# Fitting a helical minibinder to a helix-turn-helix protein

The target, a helix-turn-helix domain-containing protein from Shouchella, posed a problem of mixed chemistry. Its binding site, formed by helices and their connecting loops, set aliphatic and aromatic side chains among lysines, arginines and glutamates. A partner had to cover nonpolar surface while accommodating charged groups that are costly to strip of water. All structures and binding effects described here were computed, and none was measured.

Target sequence: MHLTAEQVAAIRRVFALSQRKFAESIGVSDTYVYFVETGQKPISSKVSAKVVEVYGIDAERLSEIMTIAKTYNLPDKVTG

Starting sequence of the 90-residue minibinder: SDSTERQIALVIKLMVKRIDELMREFRRAAKRSSSEAEEAIKSADENFKKFKKIRSLYLNKQISTKEAVRELLGIMLDLRRIIRKLEKLQ

Folding the sequences together gives this model.
């Protein structure tokens, strides 16, 4: 499974995580997360696989996340 | 790997924190809800029971970290949908 920038952002937002805390959870810089989410850098297959593994993402869960993110207009960086 | 296991443990901590926040948000929303919210409230209570069970199993090392993270993700997403349903009834 390879995640798009939109899917990465949706995962982070459903968790109400800042870009910094999300980056920490997957072992990358917050600058890298920013560049991926703004479309300035494609997400690497290695980093995509790390997100999928540590957040327990499968096809069903990803579909649920995308529906929630699109339907509920979740805040970008902070709800908690 | 050891690095991945530590990353999953961090994500579990973040999920527990987020679920606690959602439970509080749910309770606030449920106080303002009508009788039409009974189904959503029952569904939330089932998720609260499951959360307590999964957290206990995780803390007692009776469930793997990967199984715990998958279960907590499902609980979190269910609660997010339930809260939205309550908000639409407002």

In the starting model, the binder's first helix ran past the target's Lys50 and Val54 toward its Leu17 and Phe15. The binder's third helix reached from the target's Glu53 and Tyr55 across Phe15 to Ile68 and Tyr72. Each round edited the binder and compared the variant with the current lead, the best design up to that point.

## Round 1

R81K+K88Q made the design more likely to bind, by the model. On the third helix, Lys81 preserved the arginine's salt bridge to target Glu64 and its packing against Ile68, while position 88 had no persistent contact before or after. Binder Leu77 gained contact with Glu64, although binder Asp78 also came near that like charge. These changes did not clearly explain the gain or assign it to either edit. Both edits were carried forward.

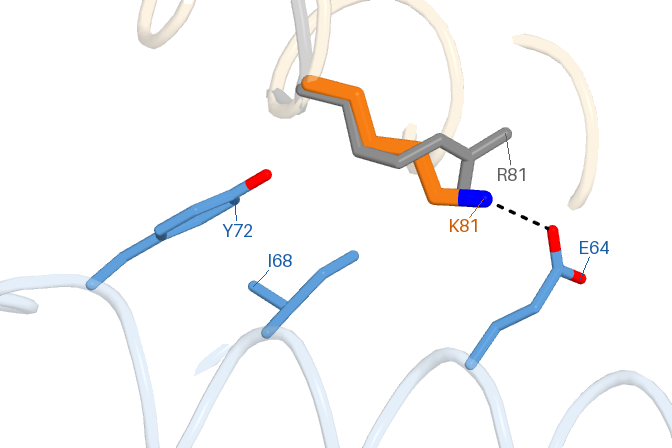
R81K near Glu64, Ile68 and Tyr72, with the old side chain in gray, the new one in orange and target residues in blue. The close-ups each come from a single predicted structure, whose polar contacts are dashed; the discussion ignores those that don't recur across predictions.

## Round 2

E87Q was computed to be strongly unfavorable. Binder Glu87, late in the third helix, had made no lasting contact with the target, yet replacing its carboxylate with a neutral amide left the complex without a reliable pose. The contacts offered no explanation, and the current lead stood.

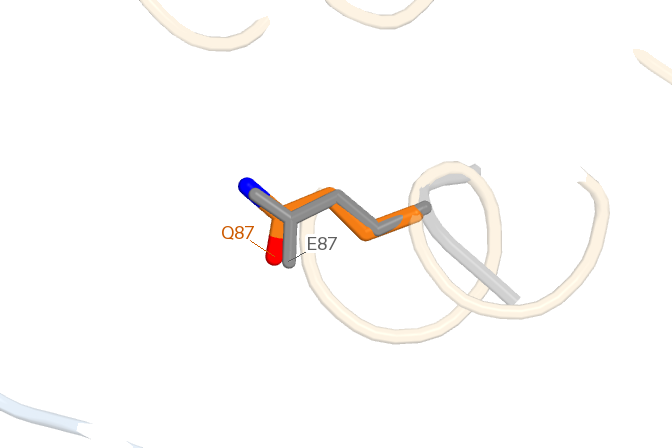
E87Q overlaid on the earlier pose, with no target residue close enough to be drawn.

## Round 3

With L77F, the design was far less likely to bind, by the model. Binder Leu77 had rested against the target's Glu64, Ile65 and Ile68, and the variant could not be placed with confidence. Phenylalanine is also hydrophobic, so its larger, rigid ring was the probable difficulty. The edit was dropped.

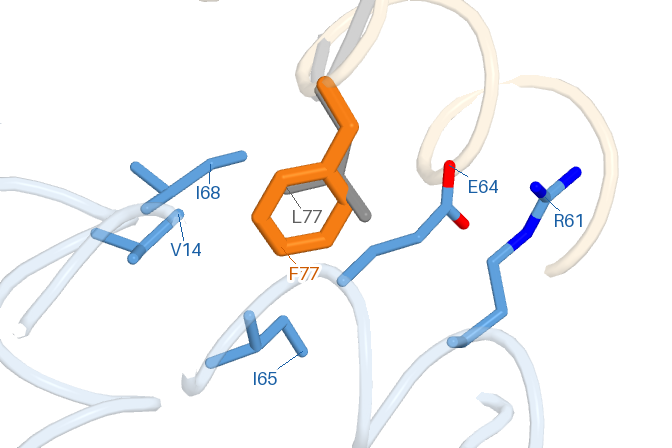
L77F overlaid on the earlier pose, among target Val14, Arg61, Glu64, Ile65 and Ile68.

## Round 4

The pair L73R+G74W was computed to be highly unfavorable and was discarded. In the third helix, Leu73 had lain against target Phe15 and Arg61, and Gly74 had just grazed Arg61. No dependable pose emerged. Either a positive charge beside the target's arginine or a bulky indole in place of glycine could have been responsible.

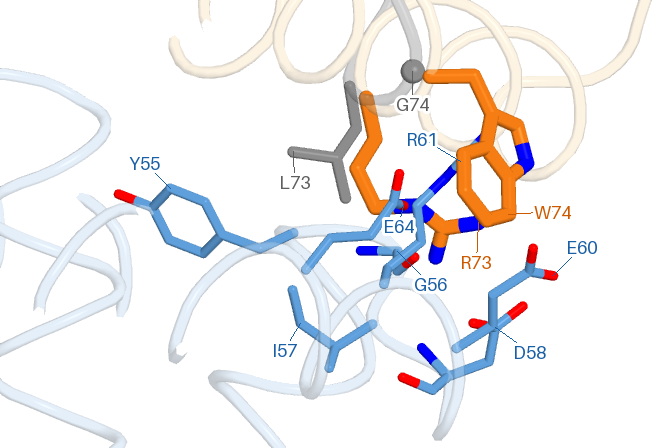
L73R+G74W overlaid on the earlier pose, near target Tyr55, Ile57, Arg61 and Glu64.

## Round 5

M15F+R70Y left the design much less likely to bind, by the model, and was not kept. The binder's Met15, on the first helix, had touched the target's Phe15, while its Arg70, on the third, had covered the target's loop residue Gly56. The variant's placement was uncertain. Exchanging flexible chains for aromatic rings may have spoiled the fit at either site.

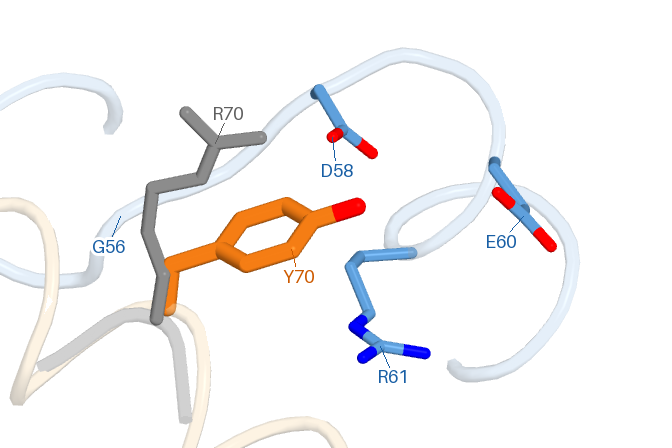
R70Y overlaid on the earlier pose, near target Gly56, Asp58, Glu60 and Arg61.

## Round 6

V11A was computed to be very unfavorable, so valine stayed. In the first helix, Val11 had contacted both Val54 and Tyr55 of the target, whereas alanine reached only Tyr55. Binder Met15 picked up contact with Tyr55, but binder Leu14 lost target Lys21. Removing the valine's branches probably left this hydrophobic patch underfilled.

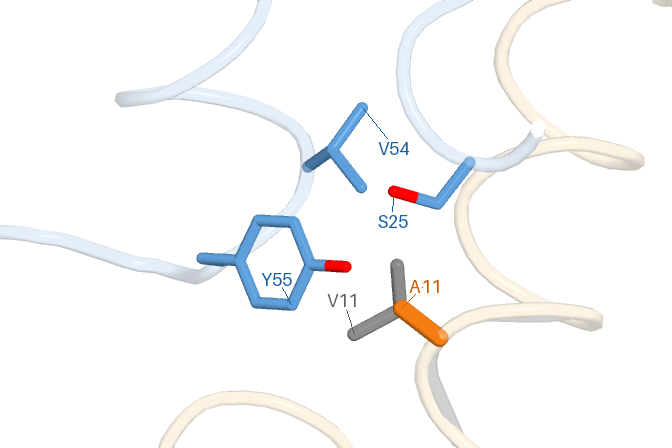
V11A beside target Ser25, Val54 and Tyr55.

## Round 7

By the model, L10I+L14Q made binding less likely. Both first-helix positions lost reach: Ile10 kept target Ser25 but gave up Glu24, and Gln14 kept target Leu17 but gave up Lys21. Binder Arg80 gained packing and a backbone hydrogen bond at target Val14, evidently too little to compensate. Altered branching at 10 or added polarity at 14 could explain the decline, and neither edit was retained.

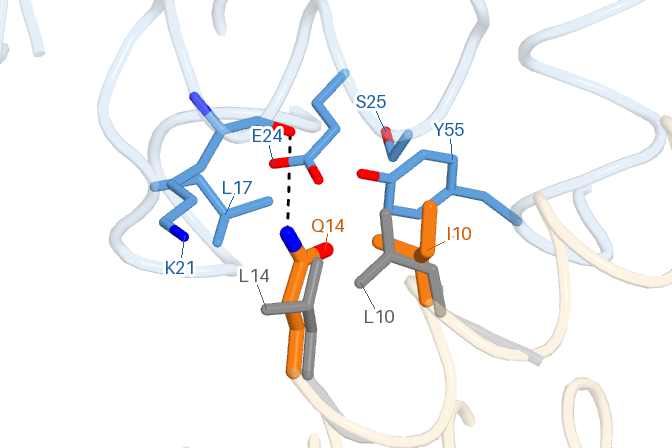
L10I+L14Q near target Leu17, Lys21, Glu24, Ser25 and Tyr55.

## Round 8

R18Q was computed to be favorable. Arg18, on the first helix, had leaned on the target's loop residue Ala16, while the shorter, neutral glutamine only brushed Phe15 and Ala16. Elsewhere, binder Arg80 gained packing and a backbone hydrogen bond at target Val14, and binder Arg84 bonded to the backbone of Thr71. Binder Gln7 lost target Ser25, and Arg80 lost Tyr72. The benefit may therefore have come indirectly, through a small resettling of the interface. This variant became the current lead.

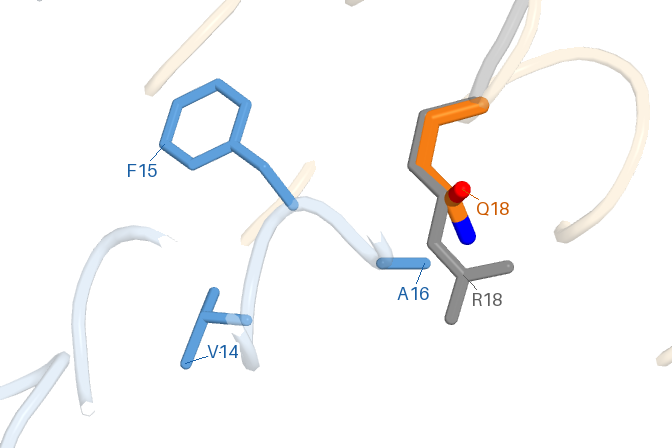
R18Q beside target Val14, Phe15 and Ala16.

## Round 9

After M76Q, the design was less likely to bind, by the model. Met76, on the third helix, had spanned target Val14 and Phe15, but glutamine touched only Phe15. Although binder Leu73 gained target Ile57, an amide was presumably a poorer match than a thioether for this nonpolar surface. Methionine was retained.

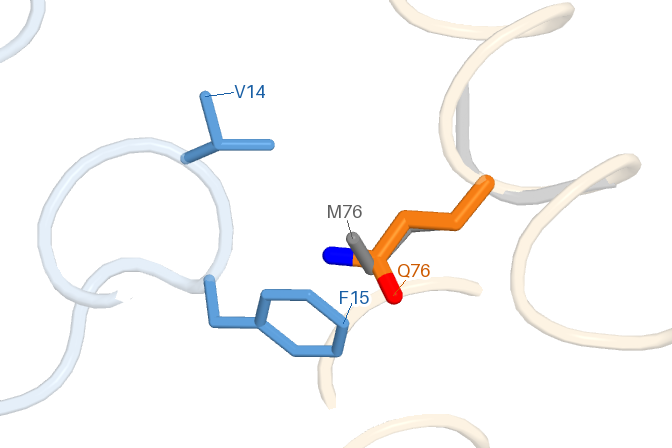
M76Q against target Val14 and Phe15.

## Round 10

The computed effect of L14F+M23A was favorable. Binder Phe14 met the same target residues as leucine had, Leu17 and Lys21, while position 23 stayed clear of the interface. Binder Gln7 regained target Ser25, and binder Lys17 approached the like charge of Lys21. A broad ring may have covered the target's leucine and the lysine's hydrocarbon stem better, but the edits were not tested separately. Both entered the current lead.

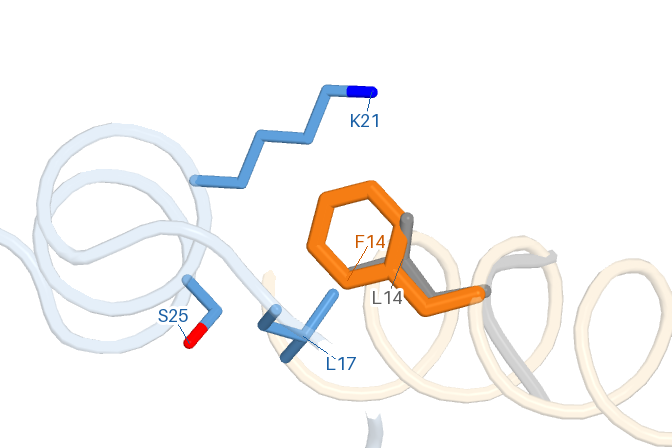
L14F beside target Leu17, Lys21 and Ser25.

## Round 11

V69I+L77V made binding far less likely, by the model. On the third helix, position 69 switched from target Tyr55 to Phe15, and the shorter Val77 held Ile68 but lost Glu64 and Ile65. The binder's Gln7, Leu10 and Val11 lost the target's Lys50, Ser25 and Val54, respectively, and binder Arg70 neared the like charge of Arg61. Fresh contacts with target Ala16 and Val14 did not offset what looked like a shift of the whole binder. The pair was rejected.

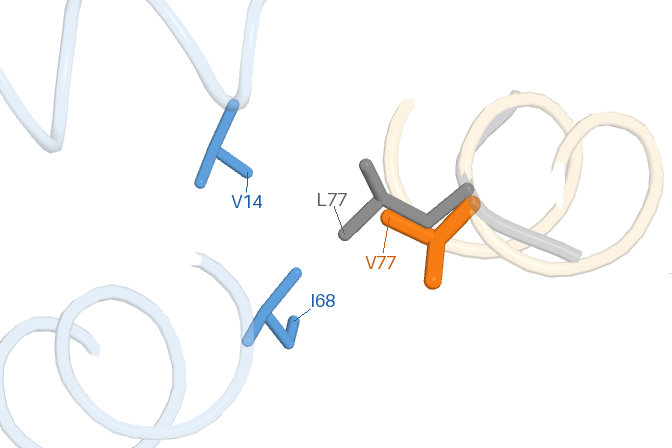
L77V near target Val14 and Ile68, with the old binder overlaid on the new pose.

## Round 12

V11T+R80V was computed to be roughly neutral, and the current lead was unchanged. Binder Thr11, shaped much like valine, preserved the packing on target Val54 and Tyr55. Binder Val80 lost the arginine's hold on Val14 and only skimmed Ile68 and Leu74. Binder Arg84 also lost its bond to target Thr71, while Gln88 reached Tyr72. Those hydrogen bonds appeared dispensable, unless gains concealed their loss.

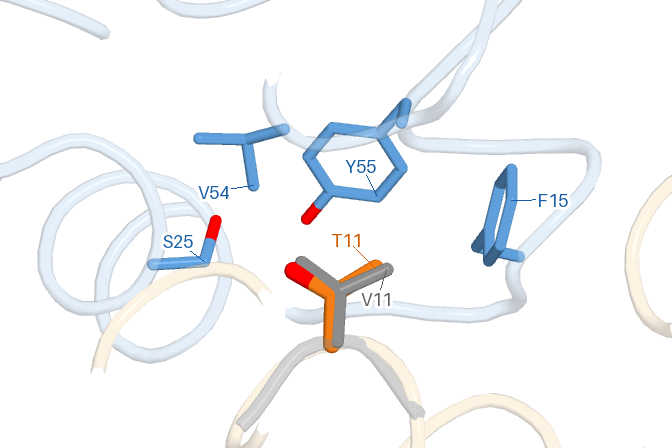
V11T among target Phe15, Ser25, Val54 and Tyr55.

## Round 13

With F14H, the design became much less likely to bind, by the model. Binder Phe14 had covered target Leu17 and Lys21, but histidine yielded no trustworthy pose. Imidazole is smaller and more polar than a phenyl ring, which suggested that the site needed hydrophobic bulk more than aromaticity. Phenylalanine stayed.

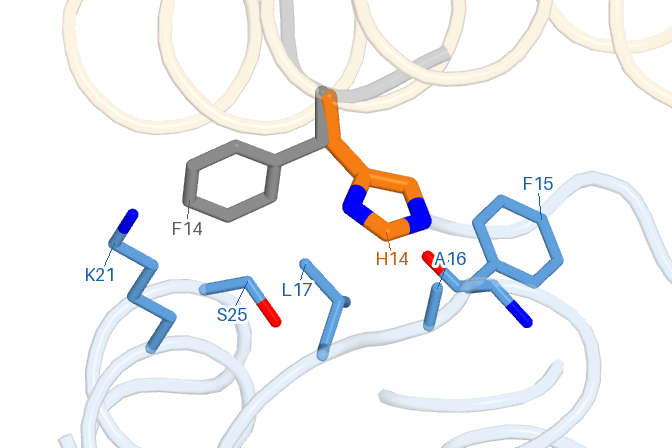
F14H overlaid on the earlier pose, near target Phe15, Ala16, Leu17, Lys21 and Ser25.

## Round 14

T4I was computed to be unfavorable and was set aside. Near the start of the first helix, Thr4 had hydrogen-bonded to target Lys50 and touched Glu53. Isoleucine touched both but had no hydroxyl to make the bond, and binder Gln7 lost its packing on Lys50. This charged edge seemed to prefer a polar partner.

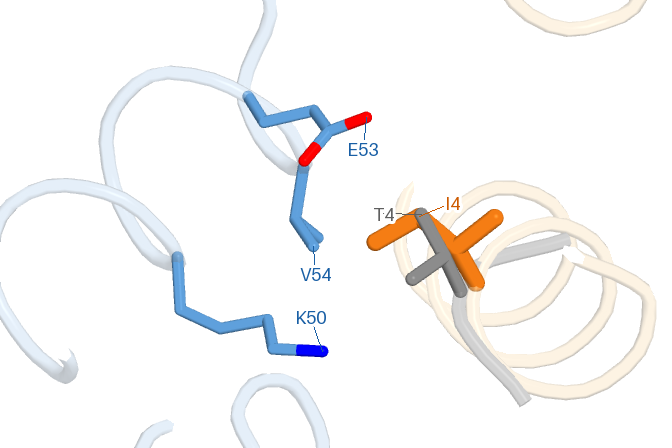
T4I beside target Lys50, Glu53 and Val54.

## Round 15

For Q18A+L73E, the computed effect was strongly unfavorable, and the current lead remained. Binder Gln18 had made only glancing contact with target Phe15 and Ala16, whereas Leu73 had packed against Phe15 and Arg61. The variant had no convincing pose. Glutamate might have paired with Arg61, but burying its charge against Phe15 could have cost more. A contribution from Ala18 could not be excluded.

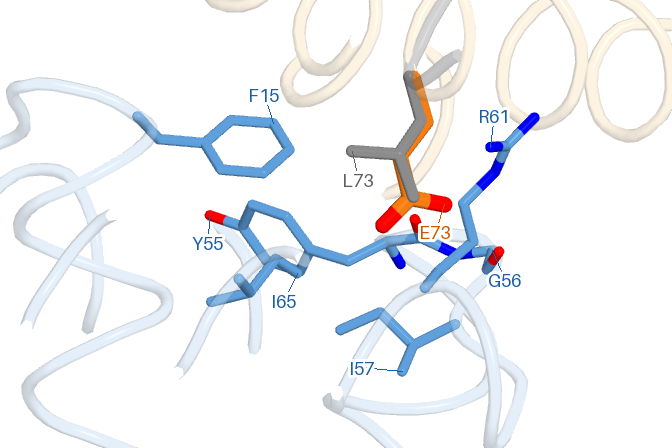
L73E overlaid on the earlier pose, among target Phe15, Tyr55, Ile57, Arg61 and Ile65.

## Round 16

By the model, the V11Y+F14V variant was far less likely to bind. Binder Val11 had fitted against target Val54 and Tyr55, and Phe14 against Leu17 and Lys21. With the bulk redistributed along the first helix, no pose was well supported. Tyrosine may have crowded its site, or valine may have left a gap. Neither edit was kept.

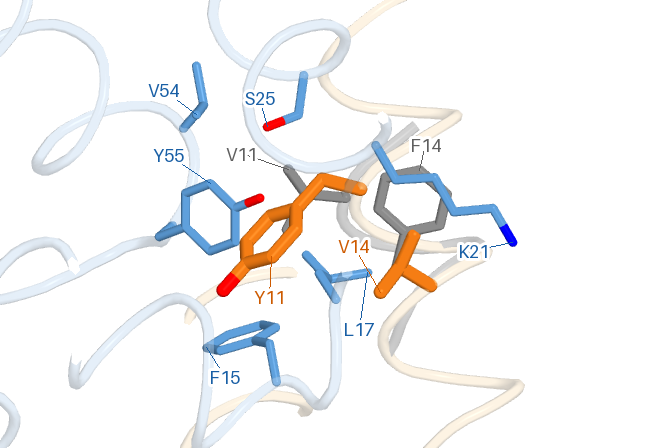
V11Y+F14V overlaid on the earlier pose, near target Phe15, Leu17, Lys21, Val54 and Tyr55.

## Round 17

R84L left the design about as likely to bind as before, by the model. Binder Arg84 had hydrogen-bonded to the backbone of target Thr71 and lain against Tyr72, while leucine simply packed on both. Nonpolar contact apparently substituted for the bond at this end of the third helix. The current lead kept its arginine.

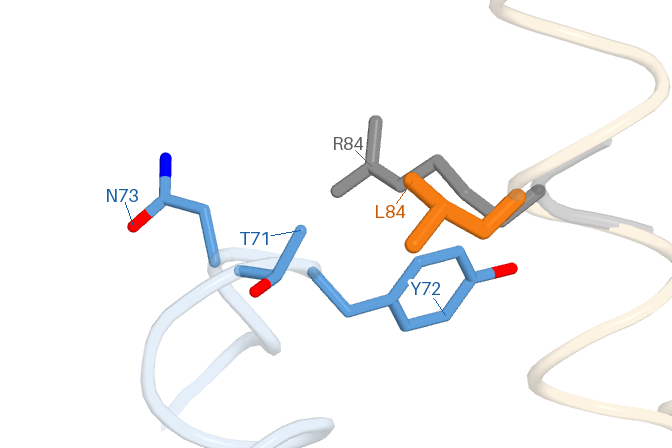
R84L beside target Thr71, Tyr72 and Asn73.

## Round 18

M15N+L73S was computed to be highly unfavorable and was not adopted. The binder's Met15 and Leu73 had converged on target Phe15 from different helices, with Leu73 also touching Arg61. Smaller polar replacements left the pose unresolved, plausibly because they removed nonpolar cover from that ring. Their separate effects were unknown.

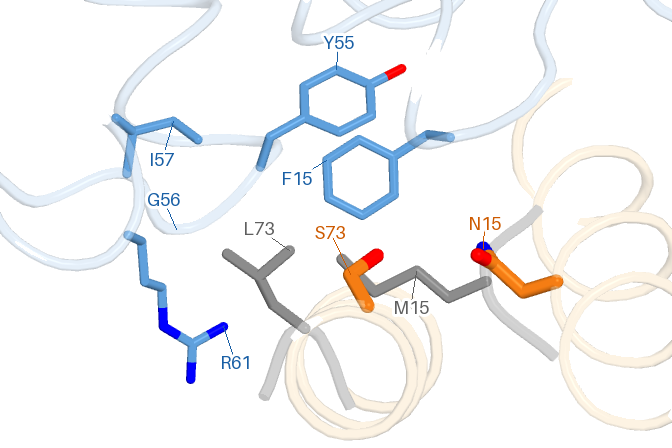
M15N+L73S overlaid on the earlier pose, near target Phe15, Tyr55, Ile57 and Arg61.

## The resulting design and its site

The best design came from round 10 and carried L14F+R18Q+M23A+R81K+K88Q. It was far more likely to bind than the starting design, by the model, and its interface was predicted with confidence.

Final sequence: SDSTERQIALVIKFMVKQIDELAREFRRAAKRSSSEAEEAIKSADENFKKFKKIRSLYLNKQISTKEAVRELLGIMLDLRKIIRKLEQLQ

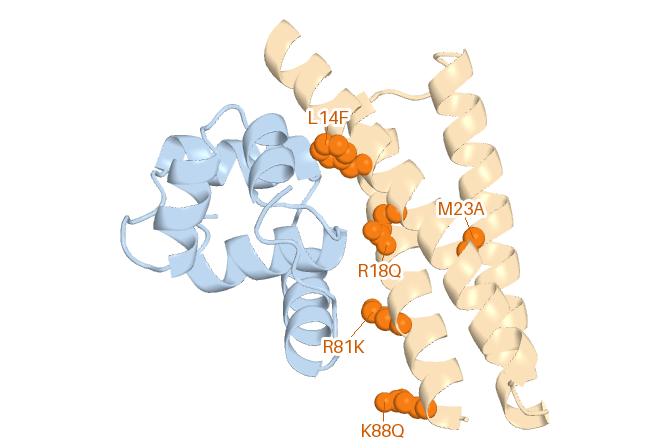
The final complex, with the target in pale blue, the binder in pale orange and side chains that differ from the start as orange spheres.

The predictions favored a closely fitted hydrophobic center. On the first helix, position 11 suited a small branched side chain against target Val54 and Tyr55, and position 14 a sizable nonpolar one, such as phenylalanine, against Leu17 and Lys21. On the third helix, Met76 suited target Val14 and Phe15, and Leu77 suited Ile65 and Ile68. Binder Met15 and Leu73 also appeared important around target Phe15, although they were changed only alongside other residues.

At the margins, the predictions favored a hydrogen-bonding threonine at binder position 4 and glutamine over arginine at 18. They were compatible with lysine at 81, opposite target Glu64, and tolerated nonpolar replacements at 80 and 84. They argued against polar or charged groups around the target's Phe15 and Leu17, shrinking binder position 11, resizing position 77, and neutralizing binder Glu87, whose role remained unexplained.